Side-chain replacements in a minibinder against a bacterial IS5/IS1182 family transposase

The starting design is a helical minibinder of 63 residues, modelled with its fourth helix lying against a largely helical surface of a bacterial IS5/IS1182 family transposase. All structures and changes in binding described here are computed, and none is confirmed by measurement.

Target sequence, possibly one domain of the protein: MKTNPLVTIKKRQKLFRSLTGITIEKFNELLKQVTPLYEAAEAKRLFKSKKIRKQGGGRQKDLDLPNQLLMLLMYYRIYVSQEFLGLIFGLHNCNVSRQITYLQPQLAKIFRRPAQRVKLSEEELTEEQLLNIFILDATEQQIRRSKKQQKKFYSGKKKKHTIKNQLTIAPNGRILTVSRSVPGSKHYKKLYDESHLTYARNTKPISDLGYFRAEGITVPNKKPKGKELTLEQKQFNRELSKQRIKIEHTIGRMKVFQILSQRYRNDLANHSLVFKNIAGLHNLMYA

Starting binder sequence: HRRRLRREAIRLFRRARYRGEPSSAPPLFAVLRRFSDDDFDRAVADMDGNDRALLSLFYAFAR

Folding the sequences together gives this model.
């Protein structure tokens, strides 16, 4: 196979988006941003290589950077085996793994560090009475069972072994913060408390009842035992649901990237990096 | 004829995707070259979206 995969699929815009999760325009934008970071990393690697002789020789030539980025995005979007990607790109699977592992941190440098302080831009403010709100939720993903620490990762809610992330969004759907990945057994309130999020004055987080009694979070009214909610309480809950649907859609768009929706099969230590990169890809497409 | 061609393409694709067998690629490309664009589009219309996208990539390479 001597065809250049990127040249081939760039001619087919719908296919490109199906395979990568982003448009050709956004791919080109991302490539411009990652190029200097990749070149800096290459300069460091080559300098260290001159100090330490490599054992062996004749490793496969790396893909050019545009095809390395394509391969990484396809891995995130489709989450096929690295052996299958190797078939597509003409690489042995160890060289697929090496290039993906190398590029992921460079991609992460483009996306802002997760902020603990939530600020809403003028474009993110609503024109409605819920001005200066942001929406907070958590999402879980099934993982490959570990023989060690199985209780730590067991989620009673999902009845599966999971890894969990918290995120916040602006009302327009832009992801503002993402947490590190934590074991699925960690309670939502504890994850929220550990995140130490701060907010601009008059900014209020909203979330679901899973955050009941979390300090400073607006949650739906809980039905008292043996009573109905008042009409005012029901209306409040309806308005909150309208806003919270936005984070469900955001999480759904992130999970179009199959590496976040299938059973996660990679090293758990790298999950936070993957989640951050996909949050960044979401904002690239949405924002 | 079209049903037989479709079944063979899908069989070879599944071997490549699920078993990582590089020897499946030359026969898959040979089968895919026998499709017209319209016949190919019809053949993959009911496939899972991820599989359809990947098989469409192989079809593009076969041309």
């Amino acid at each position: 196979m001597k065809t250049n995969p990127l040249v081939t699929i760039k001619k087919r815009q719908k296919l490109f988006r199906s395979l990568t999760g982003i448009t050709i325009e956004k791919f080109n934008e991302l490539l411009k941003q990652v190029t200097p970071l990749y070149e800096a990393a290459e300069a460091k690697r080559l300098f260290k290589s001159k100090k330490i002789r490599k054992q062996g020789g004749g490793r496969q030539k790396d893909l050019d950077l545009p095809n390395q980025l394509l391969m990484l995005l396809m891995y995130y979007r489709i989450y096929v085996s690295q052996e299958f990607l190797g078939l597509i790109f003409g690489l042995h699977n160890c060289n697929v793994s090496r290039q993906i592992t190398y590029l992921q941190p460079q991609l992460a440098k483009i996306f802002r560090r997760p902020a603990q302080r939530v600020k809403l831009s003028e474009e993110e403010l609503t024109e409605e009475q819920l001005l200066n709100i942001f929406i907070l939720d958590a999402t879980e993903q099934q993982i490959r069972r570990s023989k060690k620490q199985q209780k730590k990762f067991y989620s009673g809610k999902k009845k599966k072994h999971t890894i969990k992330n918290q995120l916040t969004i602006a009302p327009n759907g832009r992801i503002l913060t993402v947490s590190r990945s934590v074991p699925g057994s960690k309670h939502y309130k504890k994850l929220y408390d550990e995140s130490h999020l701060t907010y601009a004055r008059n900014t209020k987080p909203i979330s679901d009842l899973g955050y009941f009694r979390a300090e400073g979070i607006t949650v739906p009214n809980k039905k008292p035992k043996g009573k109905e909610l008042t009409l005012e309480q029901k209306q409040f809950n309806r308005e909150l649901s309208k806003q919270r649907i936005k984070i469900e859609h955001t999480i759904g768009r992130m999970k179009v990237f199959q590496i976040l929706s299938q059973r996660y099969r990679n090293d758990l230590a790298n999950h936070s990096l993957v989640f951050k990169n996909i949050a960044g890809l979401h904002n690239l497409m949405y924002a | 004829h079209r049903r037989r061609l479709r079944r063979e393409a899908i069989r070879l694709f599944r071997r490549a995707r699920y078993r990582g067998e590089p020897s499946s690629a030359p026969p898959l490309f040979a089968v895919l070259r026998r499709f017209s664009d319209d016949d190919f589009d019809r053949a993959v219309a009911d496939m899972d979206g991820n599989d359809r996208a990947l098989l469409s990539l192989f079809y593009a390479f076969a041309r």

Along the binder's fourth helix, Ala53, Leu54, Ser56, Leu57 and Phe58 cover a hydrophobic patch formed by target Ile9, Leu15, Leu19, Ile78, Phe84, Leu87 and Ile88. At one end, binder Asn50 hydrogen-bonds to target Arg77; at the other, binder Ala60 and Phe61 meet the target's N-terminal region. From the first two helices, binder Ala16, Arg17 and Ala25 reach target Val80, Phe84 and Leu87.

The first candidate, with asparagine in place of Phe58, is predicted to bind the target far worse. The phenyl ring rests on target Phe84, Leu87 and Ile88, and without it no reliable complex emerges. A small polar amide is probably a poor partner for these nonpolar side chains.

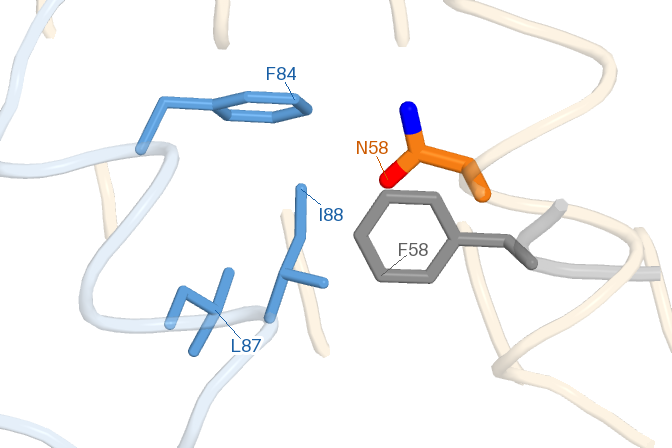
Asparagine (orange) in place of binder Phe58 (gray), with target Phe84, Leu87 and Ile88 in blue. Here and below, any dashes link polar atoms that lie close in one sampled model; the discussion ignores those that don't recur across predictions.

With phenylalanine in place of Ala53, predicted binding is far looser than that of the start. The alanine methyl touches target Leu19, and the variant cannot be placed with confidence, suggesting too little room for a ring.

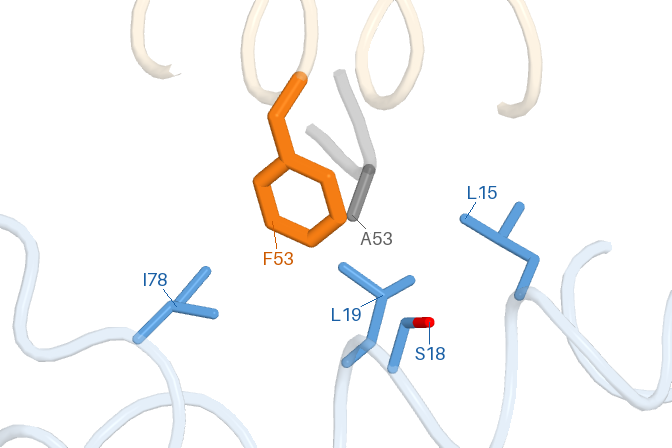
Phenylalanine in place of binder Ala53, near target Leu15, Ser18, Leu19 and Ile78.

Carrying valine in place of Ala16, the design is expected to be a much stronger binder. This first-helix position contacts target Phe84 before and after, and the branched side chain plausibly covers more of the ring. Although binder Leu54 loses contact with target Leu19, this becomes the best design so far.

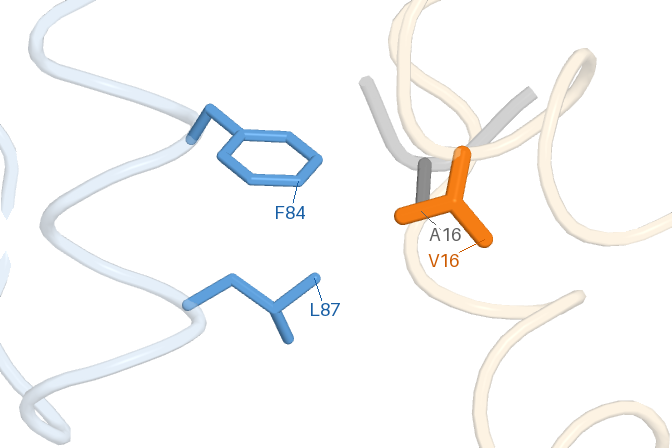
Valine in place of binder Ala16, near target Phe84 and Leu87.

For methionine in place of Phe35, valine in place of Leu57 and glutamine in place of Phe61, the computed consequence is a gain in binding. Gln61 exchanges the ring's broad packing for a hydrogen bond to the backbone of target Ile88. Val57 adds target Ile9 to its neighbours, while Met35 lies in a loop without lasting target contact. Binder Phe13 also gains target Phe84, and binder Pro22 and Phe58 gain target Leu87. The contributions cannot be separated, and all three replacements are kept.

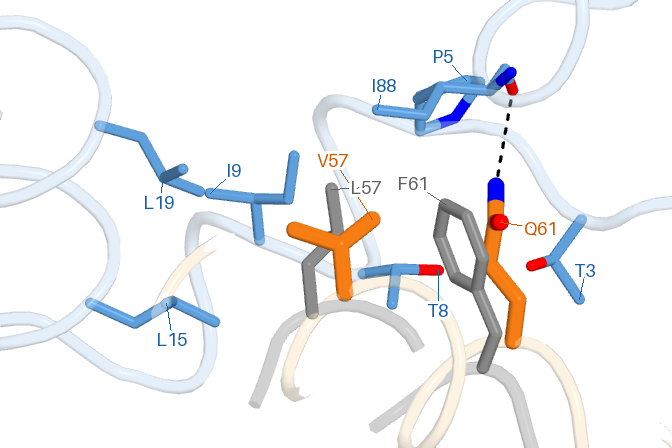
Glutamine in place of binder Phe61 and valine in place of Leu57, near target Thr3, Ile9, Leu19 and Ile88.

Against the best design so far, alanine in place of Gly20, arginine in place of Pro22 and aspartate in place of Ala53 lose heavily on predicted binding. Ala20 only grazes target Glu83, and Arg22 loosens the proline's contact with target Glu83 and Leu87. Asp53 hydrogen-bonds to target Ser18 but brings a charge against target Leu15 and Leu19, which may be costly. The bond from binder Asn50 to target Arg77 also disappears.

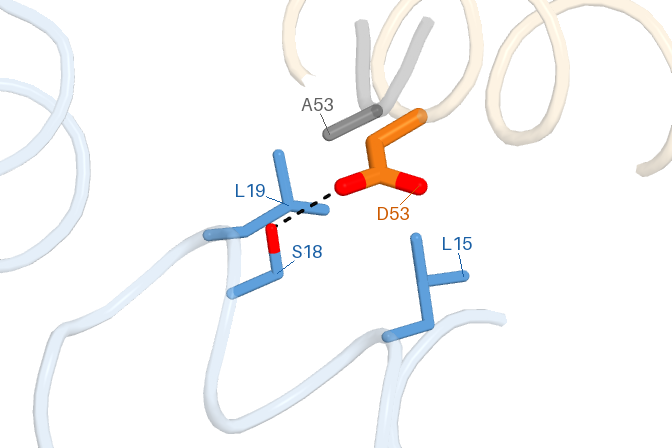
Aspartate in place of binder Ala53, near target Leu15, Ser18 and Leu19.

The candidate with isoleucine in place of Ala53, methionine in place of Leu54 and leucine in place of Phe58 is predicted to bind far worse. The original residues span the patch from target Leu19 to Leu87, and the variant has no dependable pose. Since all three replacements are hydrophobic, shape appears to matter here as well.

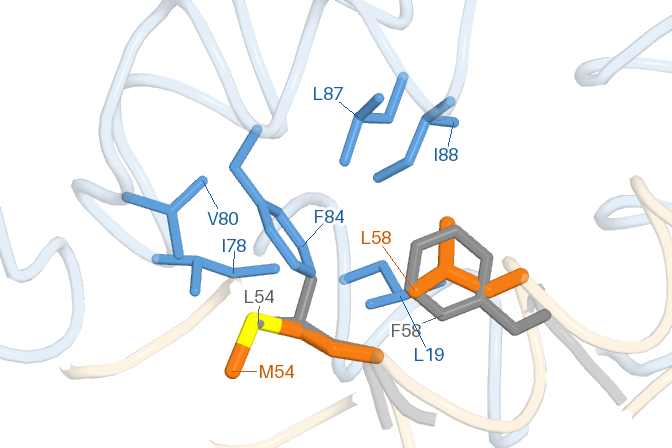
Methionine in place of binder Leu54 and leucine in place of Phe58, near target Ile78, Phe84, Leu87 and Ile88.

With arginine in place of Pro22, methionine in place of Val57 and leucine in place of Ala60, modelled binding is tighter. The long, flexible Met57 retains target Ile9, Leu19 and Ile88 and extends to Pro5 and Thr8. Leu60 lies against target Thr8 and Arg12, where alanine hardly reached Thr8. Arg22 preserves the proline's packing and hydrogen-bonds to the backbone of target Glu83. Fuller coverage may explain the shared gain, and all three are carried forward.

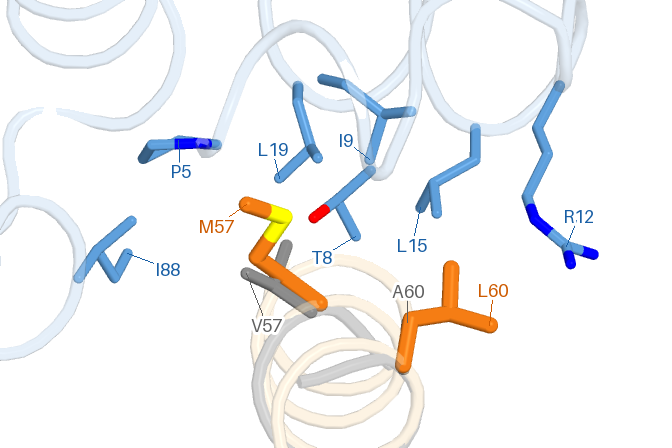
Methionine in place of binder Val57 and leucine in place of Ala60, near target Pro5, Thr8, Ile9 and Arg12.

Carrying phenylalanine in place of Val16, tyrosine in place of Arg17 and methionine in place of Phe58, the binder is expected to be weaker. Phe16 adds target Leu87, and Tyr17 keeps target Val80 and Phe84, but Met58 gives up target Leu87 and Ile88. Binder Phe13 loses its packing and Arg22 its hydrogen bond, so the added rings apparently fail to offset the losses.

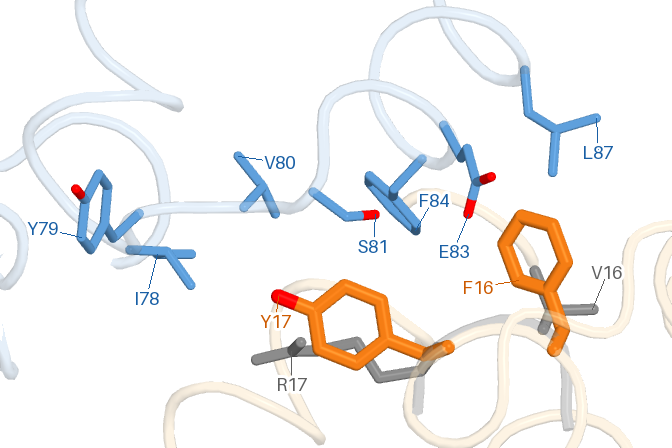
Tyrosine in place of binder Arg17 and phenylalanine in place of Val16, near target Val80, Phe84 and Leu87.

For methionine in place of each of Val16, Arg17 and Ala53, the computed result is a large loss of binding. The old residues touch target Val80, Phe84 and Leu19, while the new arrangement is too uncertain to interpret. Crowding at binder position 53 would fit the earlier results, though it is not isolated here.

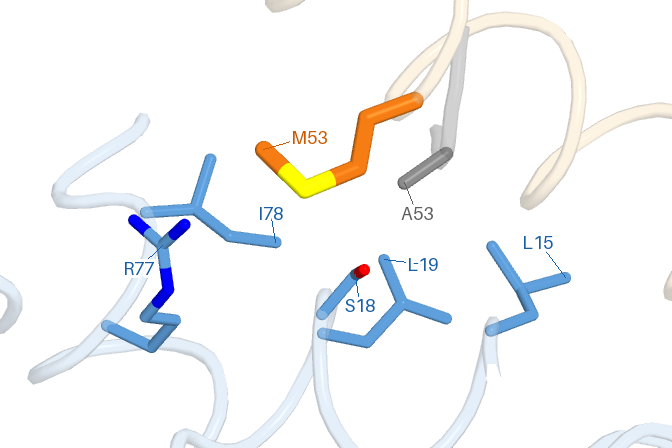
Methionine in place of binder Ala53, near target Leu15, Leu19, Arg77 and Ile78.

Against the best design so far, tyrosine in place of Phe58 loses on predicted binding. The ring keeps target Ile88 but parts from Phe84 and Leu87. The only addition is a hydroxyl, which this nonpolar site probably accommodates poorly.

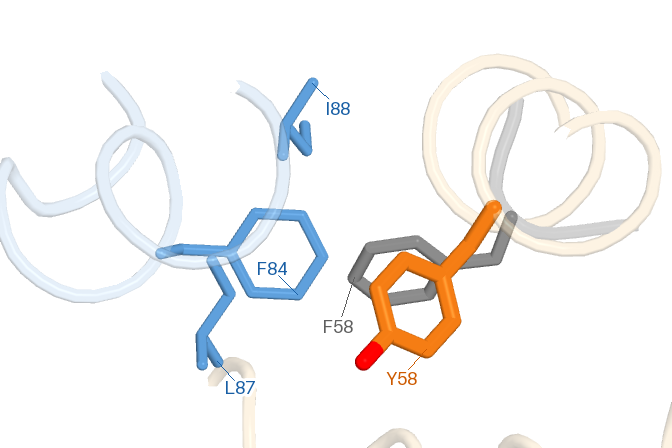
Tyrosine in place of binder Phe58, near target Phe84, Leu87 and Ile88.

The candidate with tyrosine in place of Ser56, leucine in place of Phe58 and phenylalanine in place of Leu60 is predicted to bind worse. Tyr56 meets target Leu15 as serine did, and Phe60 trades target Thr8 for Leu15. Leu58 merely brushes target Phe84 and Ile88 and misses Leu87, a plausible but unproven source of the decline.

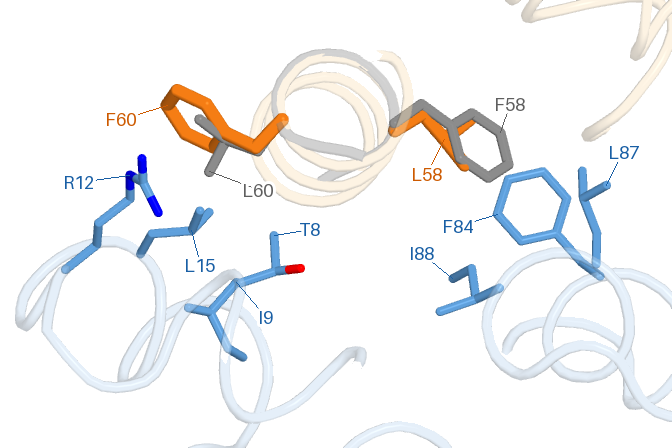
Phenylalanine in place of binder Leu60 and leucine in place of Phe58, near target Arg12, Leu15, Phe84 and Ile88.

With glycine in place of Ala25, serine in place of Leu60 and alanine in place of Gln61, modelled binding is far looser. These truncations remove groups that touch target Leu87, Thr8 and Arg12, along with the amide that by now bonds to both target Thr3 and the Ile88 backbone. Glycine may also destabilize the binder's second helix. No trustworthy complex results.

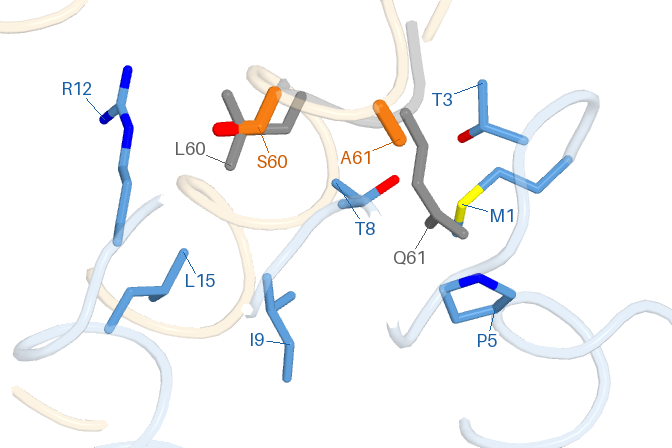
Alanine in place of binder Gln61 and serine in place of Leu60, near target Thr3, Thr8 and Arg12.

Carrying asparagine in place of Arg22, the design is expected to bind about as well. Asn22 still contacts target Glu83 and Leu87 and forms its own hydrogen bond to Glu83, so a positive charge seems unnecessary. Arg22 stays in the best design so far.

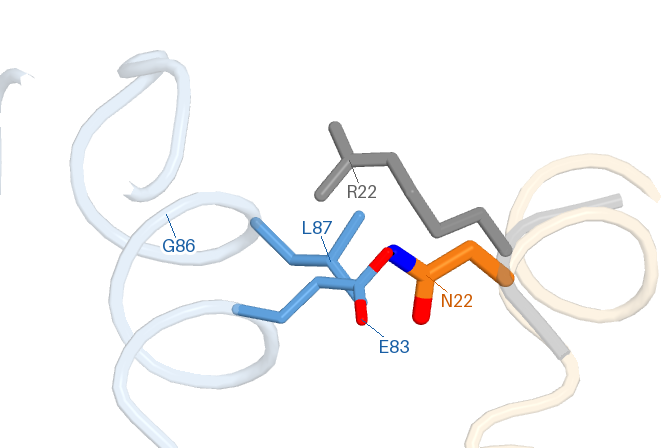
Asparagine in place of binder Arg22, near target Glu83, Gly86 and Leu87.

For isoleucine in place of Phe13, leucine in place of Asn50 and lysine in place of Met57, the computed consequence is a large loss. With no credible pose, the reasons can only be inferred. Isoleucine removes a ring that meets target Phe84, leucine cannot form the amide's bond to target Arg77, and lysine would bring charge toward target Ile9, Leu19 and Ile88.

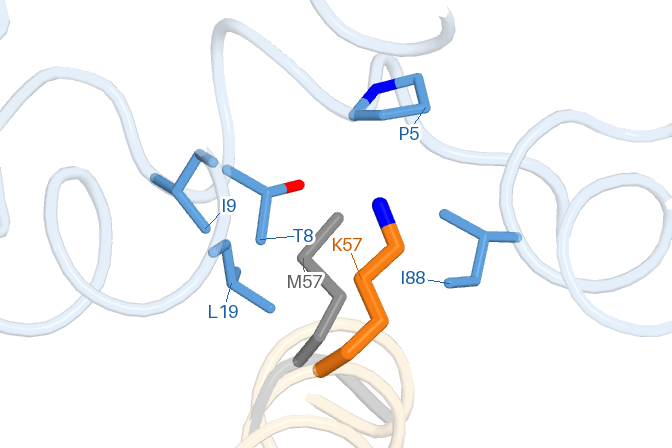
Lysine in place of binder Met57, laid onto the earlier design's pose near target Pro5, Ile9, Leu19 and Ile88.

Against the best design so far, glycine in place of His1, methionine in place of Gly20 and alanine in place of Leu60 lose on predicted binding. Position 1 has no persistent target contact either way. Met20 gains packing against target Glu83 and Phe84, but Ala60 loses target Thr8, binder Phe13 leaves target Phe84, and binder Arg22 loses its hydrogen bond. The new loop contacts apparently do not compensate.

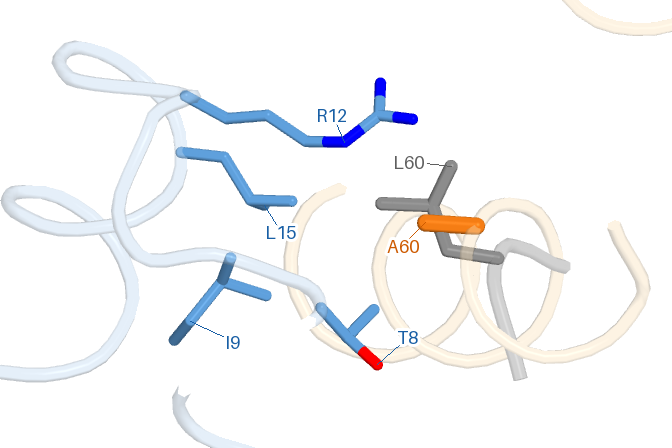
Alanine in place of binder Leu60, near target Thr8, Ile9, Arg12 and Leu15.

The candidate with leucine in place of Ala25 is predicted to bind worse. Despite its size, leucine only skims target Leu87, on which alanine rests. Binder Phe13, Arg22 and Met57 each lose a contact while others form along the fourth helix, suggesting that the extra bulk shifts the binder.

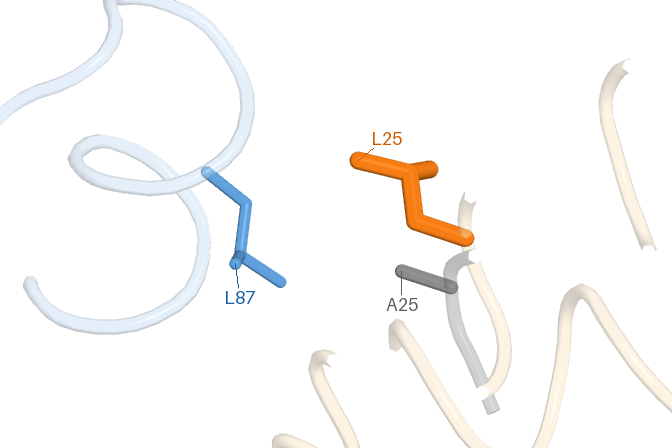
Leucine in place of binder Ala25, near target Leu87.

The best design overall is the seventh candidate, which differs from the start by Val16, Arg22, Met35, Met57, Leu60 and Gln61. Its interface is modelled with confidence, and it is predicted to bind far better than the starting design.

Final binder sequence: HRRRLRREAIRLFRRVRYRGERSSAPPLFAVLRRMSDDDFDRAVADMDGNDRALLSMFYLQAR

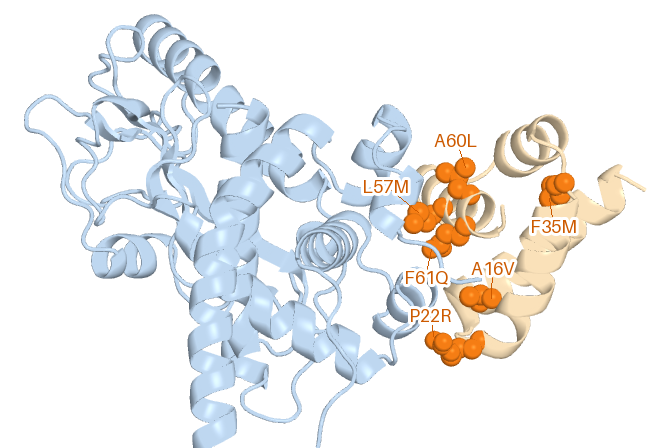
The final complex, with the target pale blue, the binder pale orange and side chains that differ from the start as orange spheres.

The predictions favor a binder closely fitted to the target's hydrophobic patch. Binder Phe58 is central, covering target Phe84, Leu87 and Ile88, and every candidate that replaces it fares worse. Valine at binder position 16, against target Phe84, provides the only gain traced to a single replacement, and binder Phe13, Arg17 and Leu54 surround the same ring. Methionine at 57 and leucine at 60 extend the packing across the target's N-terminal region, although their support comes from combined replacements.

At the margins, the favored design has hydrogen-bonding side chains: binder Asn50 for target Arg77, binder Gln61 for target Thr3 and the Ile88 backbone, and arginine, or equally asparagine, at 22 for target Glu83. The predictions also favor keeping alanine at binder positions 25 and 53, facing target Leu87 and Leu19 respectively. They argue against bulk at those two sites and polar groups at 58 and, less directly, against charge at 53 or 57 and shortened side chains at 60 and 61.